Student: A loop proline sits at the heart of this site on the target, a bacterial CoA-binding domain-containing protein.

The target sequence is MPILETDKEIKKVLYESKNVAVVGISKNPSRPSYFVSEVLKRCGYKLFFVNPKYAGEKILGEKVYKSLLDIEEDIDVVDVFRRPADVKFTAEDAVKKGFKTFWFQPGTYNEEVAKELDKKGYNVVVNKCMKVECARLKK

The starting 72-residue minibinder is NLTKSELLNLLIWVITFVDDGPTEEARAVYRFILRYLKKHGKISEEDAEYFERNFGNMQAHYEFFKHIERLQ

In silico complex, binder last:
Amino acid sequence: MPILETDKEIKKVLYESKNVAVVGISKNPSRPSYFVSEVLKRCGYKLFFVNPKYAGEKILGEKVYKSLLDIEEDIDVVDVFRRPADVKFTAEDAVKKGFKTFWFQPGTYNEEVAKELDKKGYNVVVNKCMKVECARLKK
Amino acid sequence: NLTKSELLNLLIWVITFVDDGPTEEARAVYRFILRYLKKHGKISEEDAEYFERNFGNMQAHYEFFKHIERLQ
Repeated sequence: MPILETDKEIKKVLYESKNVAVVGISKNPSRPSYFVSEVLKRCGYKLFFVNPKYAGEKILGEKVYKSLLDIEEDIDVVDVFRRPADVKFTAEDAVKKGFKTFWFQPGTYNEEVAKELDKKGYNVVVNKCMKVECARLKK
Repeated sequence: NLTKSELLNLLIWVITFVDDGPTEEARAVYRFILRYLKKHGKISEEDAEYFERNFGNMQAHYEFFKHIERLQ
């Protein structure tokens, strides 16, 4: 599937997904990775937090993993809060782990990575906030 | 015209990496959002001045996000 752009395509991902890995989770409630995740829990998603800086801690009641590779459960969406320069490493781990959709939060887009994932057959969402789309499209 | 969703996505873009320091690009987008909201009667002059003065402050950015989120 190509880079997903239509409301229909985005809505399908939102309704079909269950397990969301949030890469780049913060402990600070004023940071987007934290307050977006807070809402995603209310949207009904099971969240798996990834950040080596906080590995072993709990954020929003969930364990923080060092790496995507440490998560035993299947992951549907990789929701990314990393700088564009660092996203390549997240994508490499995600491909090894297995997933369905790579979701670039606003400010994280890396065109080279997105094209590579699309070429490999993964769904890619670009420059959208999953919280915002959940509120808009998942009722 | 910009939707609420588009405004929120623009603000998220601005505030995602504020720890790296605000850039001129991020400040320009931030000011654009404020001007847009003022033009459309969606924010008071007082609130717009507060948010502009506090560009770079994470709590103020979160408050601004909540302001837009609550719009009709």

How do they meet?

Tutor: All structures and outcomes here are computed predictions, not measurements. That proline, target Pro106, meets Asn9, Ile12 and Trp13 on binder helix 1. The following loop reaches target Phe81 and Arg83, while helix 4 covers target Phe35 and Lys131. Each candidate mutates the best design so far and is compared with it.

Student: Would the Trp13→Val, Ile15→Arg candidate bind less well than the start?

Tutor: Yes, far less well in the prediction. Trp13 originally rests on target Pro106 and Gly107, and Ile15 on Pro32. No reliable binding mode remains, perhaps because shrinking one side chain and charging the other spoils nonpolar packing.

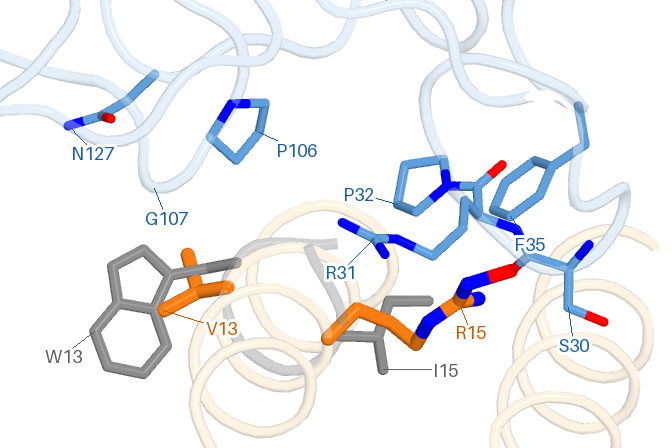
Trp13→Val and Ile15→Arg near target Pro32 and Pro106, with old side chains gray, new ones orange and target residues blue. These views use one predicted model apiece and draw its polar contacts as dashes; the text counts only contacts that most of the models share.

Student: Were the binder to carry Leu8→Ile and Glu69→Lys, how would it fare?

Tutor: Likely far worse, with no dependable placement. Leu8 on helix 1 touches target Val132, and Glu69 on helix 4 forms a salt bridge with target Lys131. A lysine there plausibly turns attraction into repulsion.

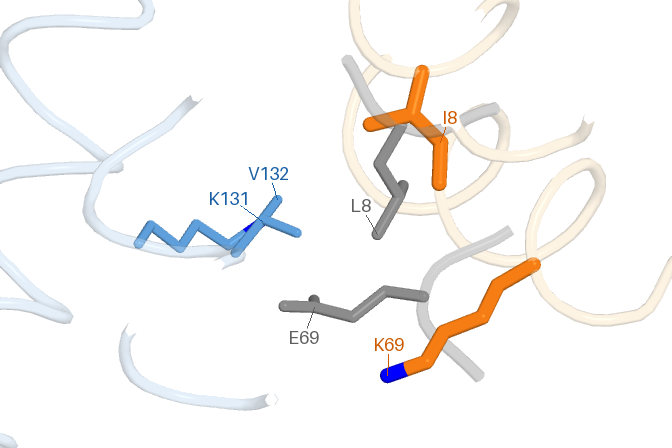
Leu8→Ile and Glu69→Lys beside target Lys131 and Val132.

Student: Should Thr16→Ile with Glu69→Gln go into affinity maturation?

Tutor: No; the pair seems to undermine predicted binding severely, leaving the complex uncertain. Loop residue Thr16 only grazes target Arg31, Pro32 and Pro106. Neutral glutamine cannot keep the salt bridge, though either mutation could be responsible.

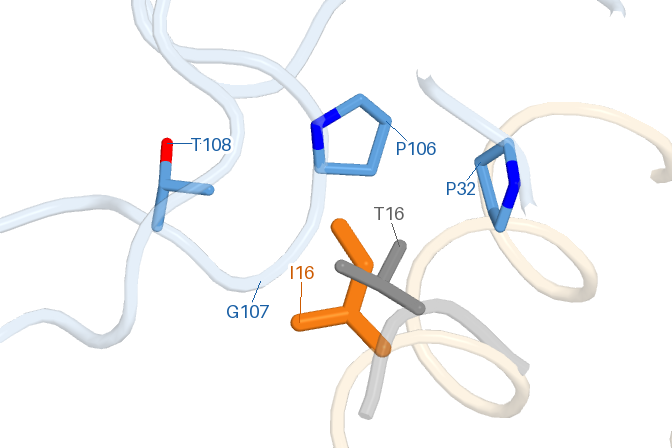
Thr16→Ile near target Pro32, Pro106 and Gly107.

Student: Is Ile12→Asn with Phe17→Leu better, worse or the same?

Tutor: Far worse, as modelled, with no convincing fit. Ile12 lies against target Pro32, Phe35 and Pro106, a nonpolar patch that probably suits asparagine poorly. Leucine also removes a loop aromatic whose target partners include Phe81 and Arg83.

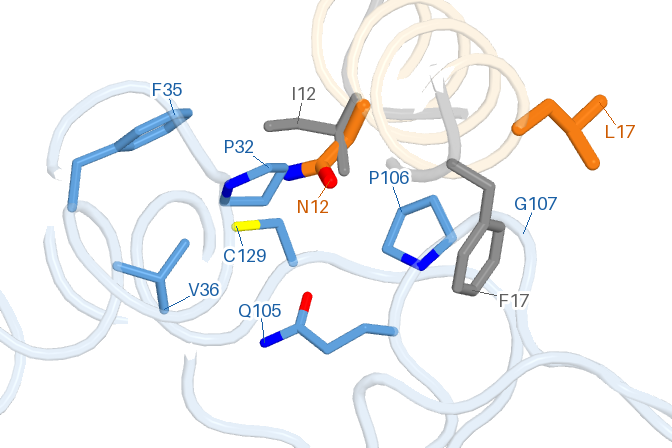
Ile12→Asn and Phe17→Leu with target Pro32, Phe35 and Pro106.

Student: Do Tyr62→His and Phe65→Asp make a better or a worse binder?

Tutor: A much worse predicted binder, without a trustworthy pose. Both original helix 4 rings lean on target Phe35, so smaller, more polar replacements may leave it poorly covered.

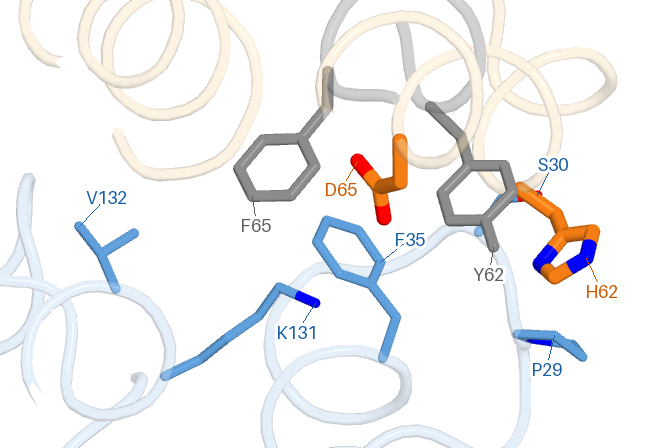
Tyr62→His and Phe65→Asp, laid onto the earlier design's pose, near target Phe35 and Lys131.

Student: Would you keep or drop Asn9→His with Glu69→Lys?

Tutor: Drop it; computed binding suffers greatly, and no clear arrangement emerges. Asn9 hydrogen-bonds to the backbone of target Cys129. Histidine may not match that geometry, and the charge reversal is again suspect.

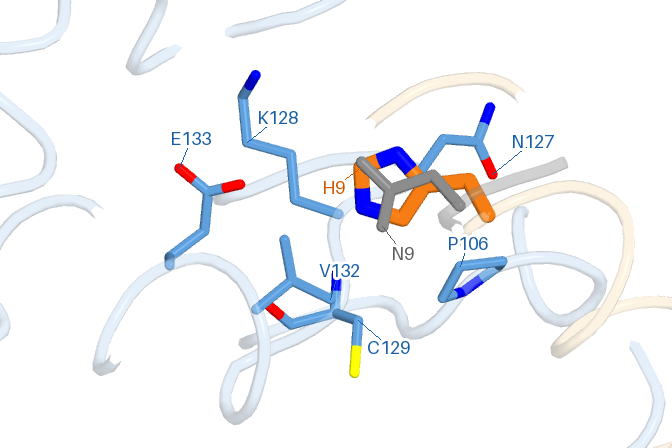
Asn9→His near target Pro106 and Cys129.

Student: Would Ile12→Val with Ile15→Ala bind less well?

Tutor: Yes, it is predicted to, and its placement is uncertain. Both isoleucines touch target Pro32. Their replacements are nonpolar but smaller, suggesting that this patch needs enough bulk as well.

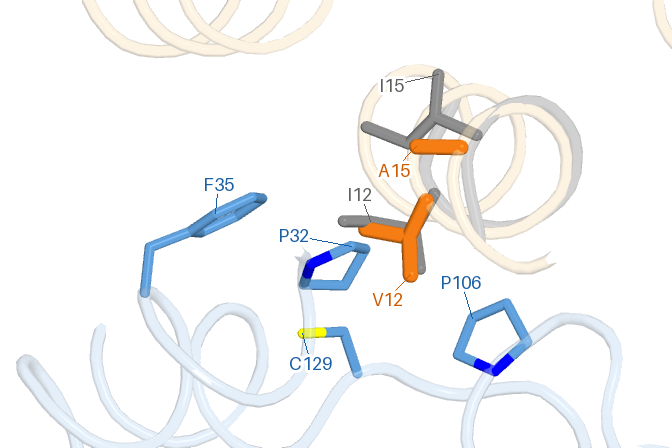
Ile12→Val and Ile15→Ala beside target Pro32 and Phe35.

Student: How would the binder fare with Ile15→Met and Phe65→Tyr?

Tutor: Likely on par, so the start remains the best design so far. Met15 adds target Phe35 to its Pro32 contact, and Tyr65 adds a hydrogen bond to target Lys131. Thr16 gains target Gly107, but Phe17 loses target Arg82, Arg83 and Thr108, possibly cancelling the gains.

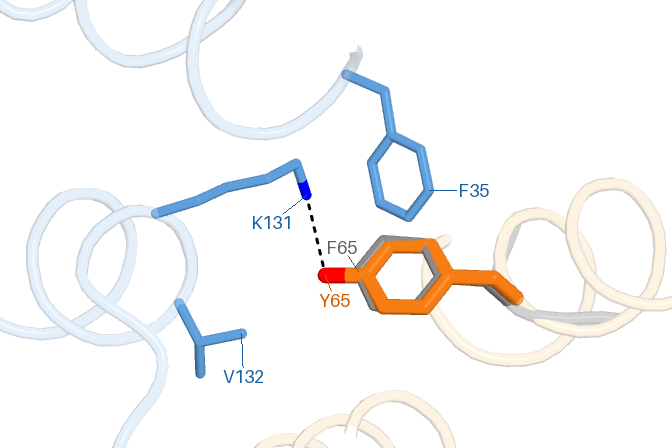
Phe65→Tyr beside target Phe35 and Lys131.

Student: Should Ser5→Tyr with Glu69→Tyr go forward?

Tutor: No; it appears to weaken modelled binding, with no settled pose. Ser5 on helix 1 only brushes target Val132, Glu133 and Arg136. A ring might crowd them, while Tyr69 gives up the charge facing target Lys131.

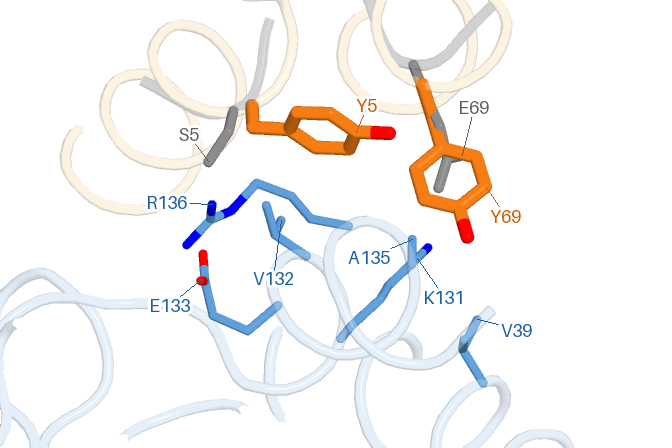
Ser5→Tyr and Glu69→Tyr near target Lys131, Val132 and Arg136.

Student: Is Ile15→Arg with Glu69→Asp better, worse or the same?

Tutor: Much worse by prediction, and the binder cannot be placed reliably. Aspartate keeps the negative charge, with shorter reach. Arginine replaces a nonpolar partner of target Pro32 and might repel neighbouring Arg31.

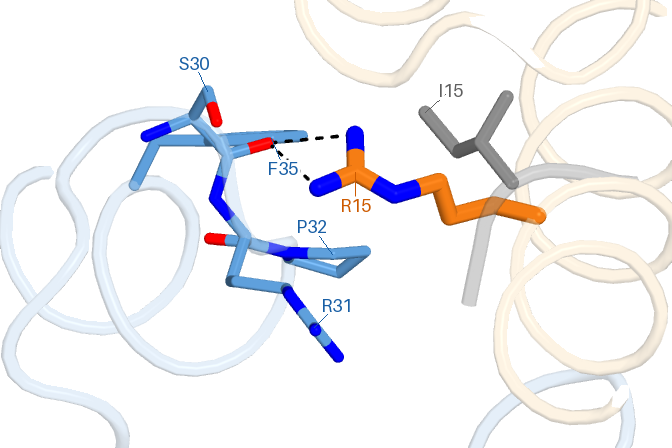
Ile15→Arg near target Arg31, Pro32 and Phe35.

Student: Do Ile15→Met and Val18→His make a better or a worse binder?

Tutor: A better one, as computed, and both carry forward. Flexible Met15 spans target Pro32 and Phe35, where isoleucine reaches only Pro32. Loop position 18 has no steady contact before or after. Met15 also appears in the earlier tie, so contacts don't fully explain the gain.

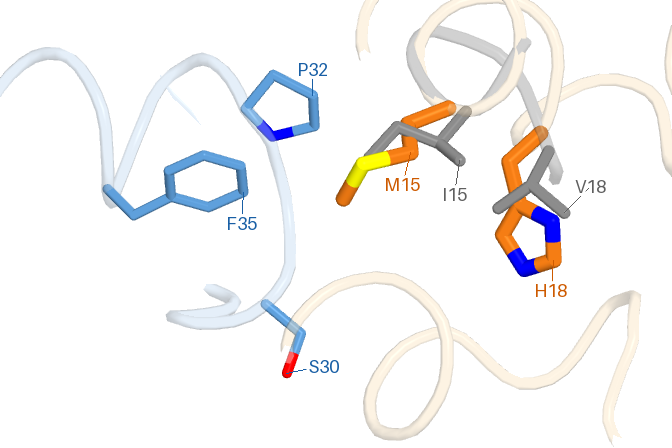
Ile15→Met and Val18→His with target Pro32 and Phe35.

Student: Would you keep or drop Leu8→Tyr with Phe65→Tyr?

Tutor: Drop it; predicted binding falls sharply, with no credible complex. Tyr65 seems tolerated in the earlier tie, so suspicion falls on the bulky ring replacing Leu8 against target Val132.

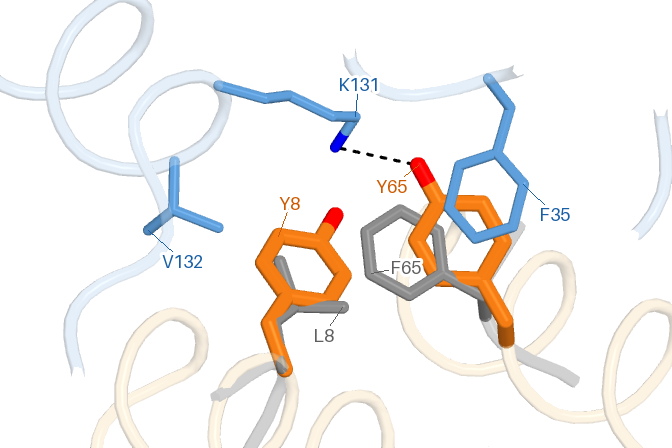
Leu8→Tyr and Phe65→Tyr near target Phe35, Lys131 and Val132.

Student: Would Thr16→Met with Met58→Ile bind less well?

Tutor: No, it is expected to bind far better, becoming the best design so far. Thr16 by now hydrogen-bonds to the backbone of target Pro106 and touches Gly107. Met16 trades that bond for packing across target Pro32, Phe81, Gly107 and Thr108, while binder Phe17 leaves Gly107. On helix 4, Ile58 keeps target Arg31 and exchanges Asn28 for Ser30. Methionine plausibly fills spare room, though neither mutation is tested alone.

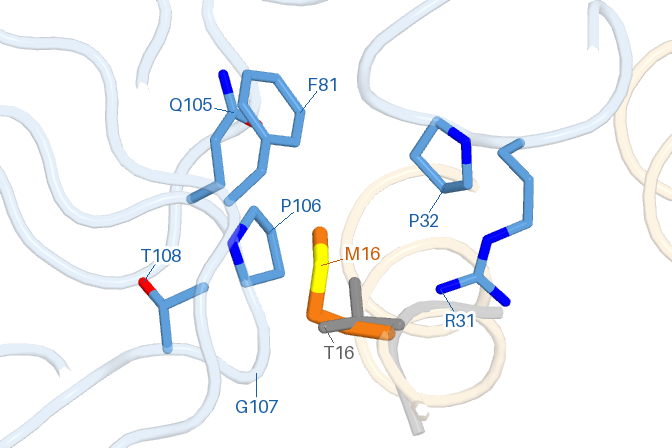
Thr16→Met among target Pro32, Phe81, Gly107 and Thr108.

Student: Were it to carry Ile58→Leu and Glu69→Asp, how would it fare?

Tutor: Likely better, and both are kept. Leu58 holds target Arg31 but leaves Ser30, and Asp69 preserves the salt bridge to target Lys131. These contacts don't explain the improvement.

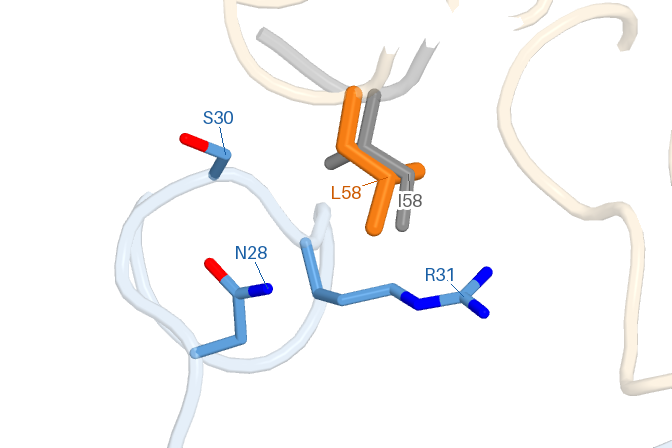
Ile58→Leu near target Asn28, Ser30 and Arg31.

Student: Should Met16→Trp with His18→Glu go into affinity maturation?

Tutor: No; computed binding drops steeply. Trp16 keeps target Phe81 and Thr108 and gains Arg82, but loses Pro32 and Gly107, perhaps being too bulky to sit like methionine. His18 by now rests on target Arg83, which glutamate scarcely reaches despite its opposite charge.

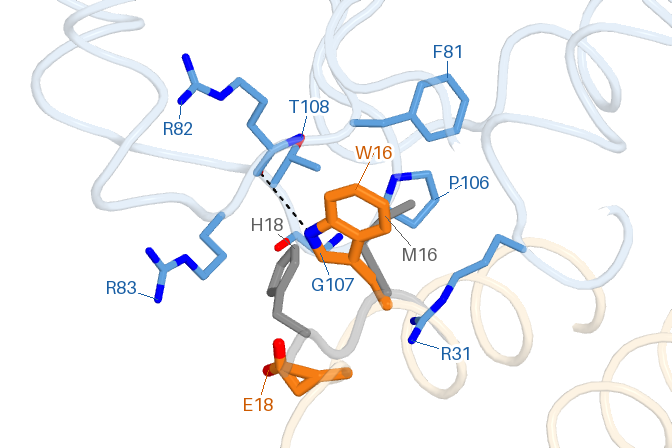
Met16→Trp and His18→Glu near target Phe81, Arg82 and Arg83.

Student: Is Asn9→Phe with Trp13→Asp better, worse or the same?

Tutor: Far worse in the prediction, with no well-defined pose. Phenylalanine's side chain cannot hydrogen-bond to target Cys129, and aspartate replaces the broad ring over target Pro106 with a small charged group. Either could be costly.

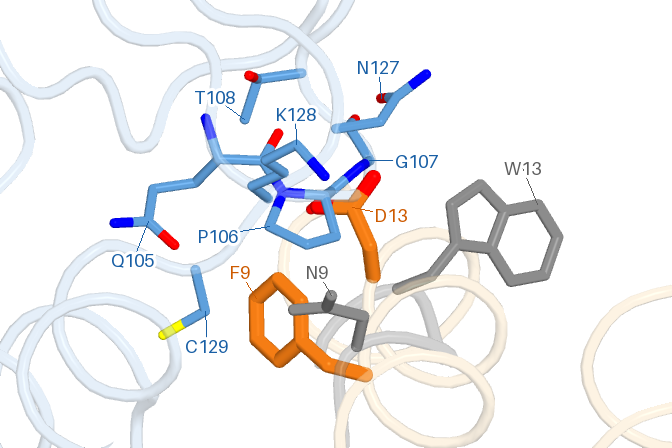
Asn9→Phe and Trp13→Asp, laid onto the earlier design's pose, near target Pro106 and Cys129.

Student: Do Asn9→Gln and His18→Gly make a better or a worse binder?

Tutor: A worse one, as modelled. Gln9 keeps the bond to target Cys129, adds one to Glu133 and touches Lys128 and Val132, but leaves Pro106. Gly18 loses target Arg83 and may loosen the loop. The new contacts apparently don't compensate.

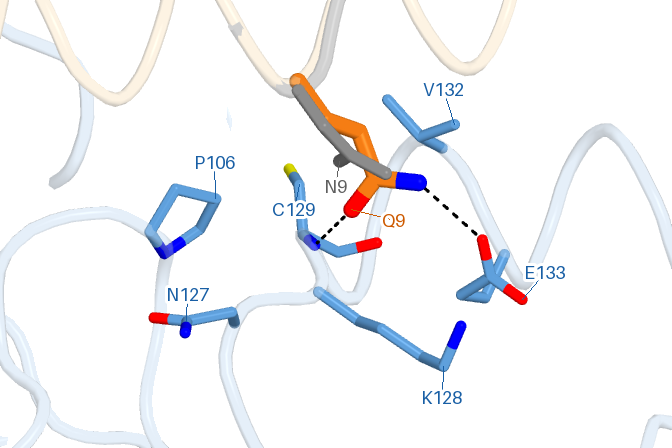
Asn9→Gln near target Pro106, Cys129 and Glu133.

Student: Would you keep or drop Leu8→Tyr with Asp69→Glu?

Tutor: Drop it; predicted binding suffers badly. Glu69 retains the salt bridge, and Tyr8 keeps target Val132 while adding packing and a hydrogen bond with Lys131. Yet binder Met15, Met16 and Phe65 lose target Phe35, Pro32 and Lys131 respectively, suggesting that the larger ring shifts the interface.

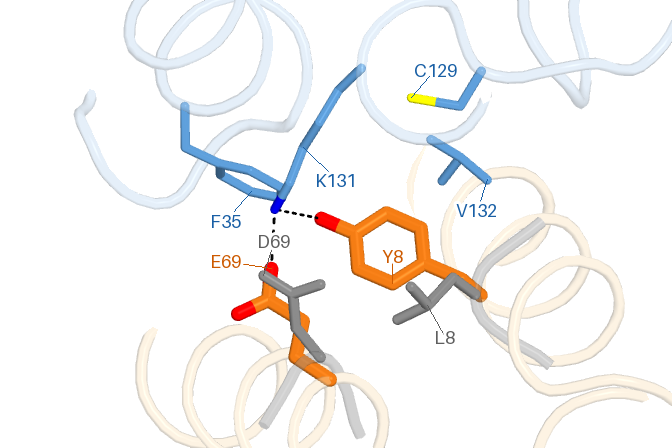
Leu8→Tyr and Asp69→Glu beside target Lys131 and Val132.

Student: Which design is best overall?

Tutor: The one carrying Ile15→Met, Thr16→Met, Val18→His, Met58→Leu and Glu69→Asp. It is predicted to bind far better than the start, with a confidently modelled interface.

Its sequence is NLTKSELLNLLIWVMMFHDDGPTEEARAVYRFILRYLKKHGKISEEDAEYFERNFGNLQAHYEFFKHIDRLQ

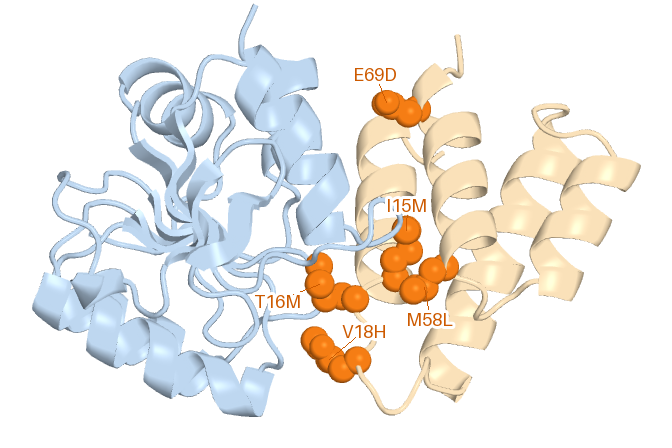
The final complex, with the target pale blue, the binder pale orange and side chains that differ from the start as orange spheres.

Student: What does this target want from a binder?

Tutor: Because mutations come in pairs, individual preferences are inferences. The predictions favor nonpolar cover over target Pro32, Phe35, Phe81 and Pro106, supplied by binder Ile12 and Trp13, flexible methionines at 15 and 16, and aromatic rings at 62 and 65. Leucines at 8 and 58 suit target Val132 and Arg31.

Around that core, they favor Asn9 bonding to the backbone of target Cys129, His18 against target Arg83, and an acidic residue at 69 facing target Lys131. They disfavor tyrosine at 8, smaller or polar residues at 12 and 13, arginine at 15, tryptophan at 16, and losing the negative charge at 69.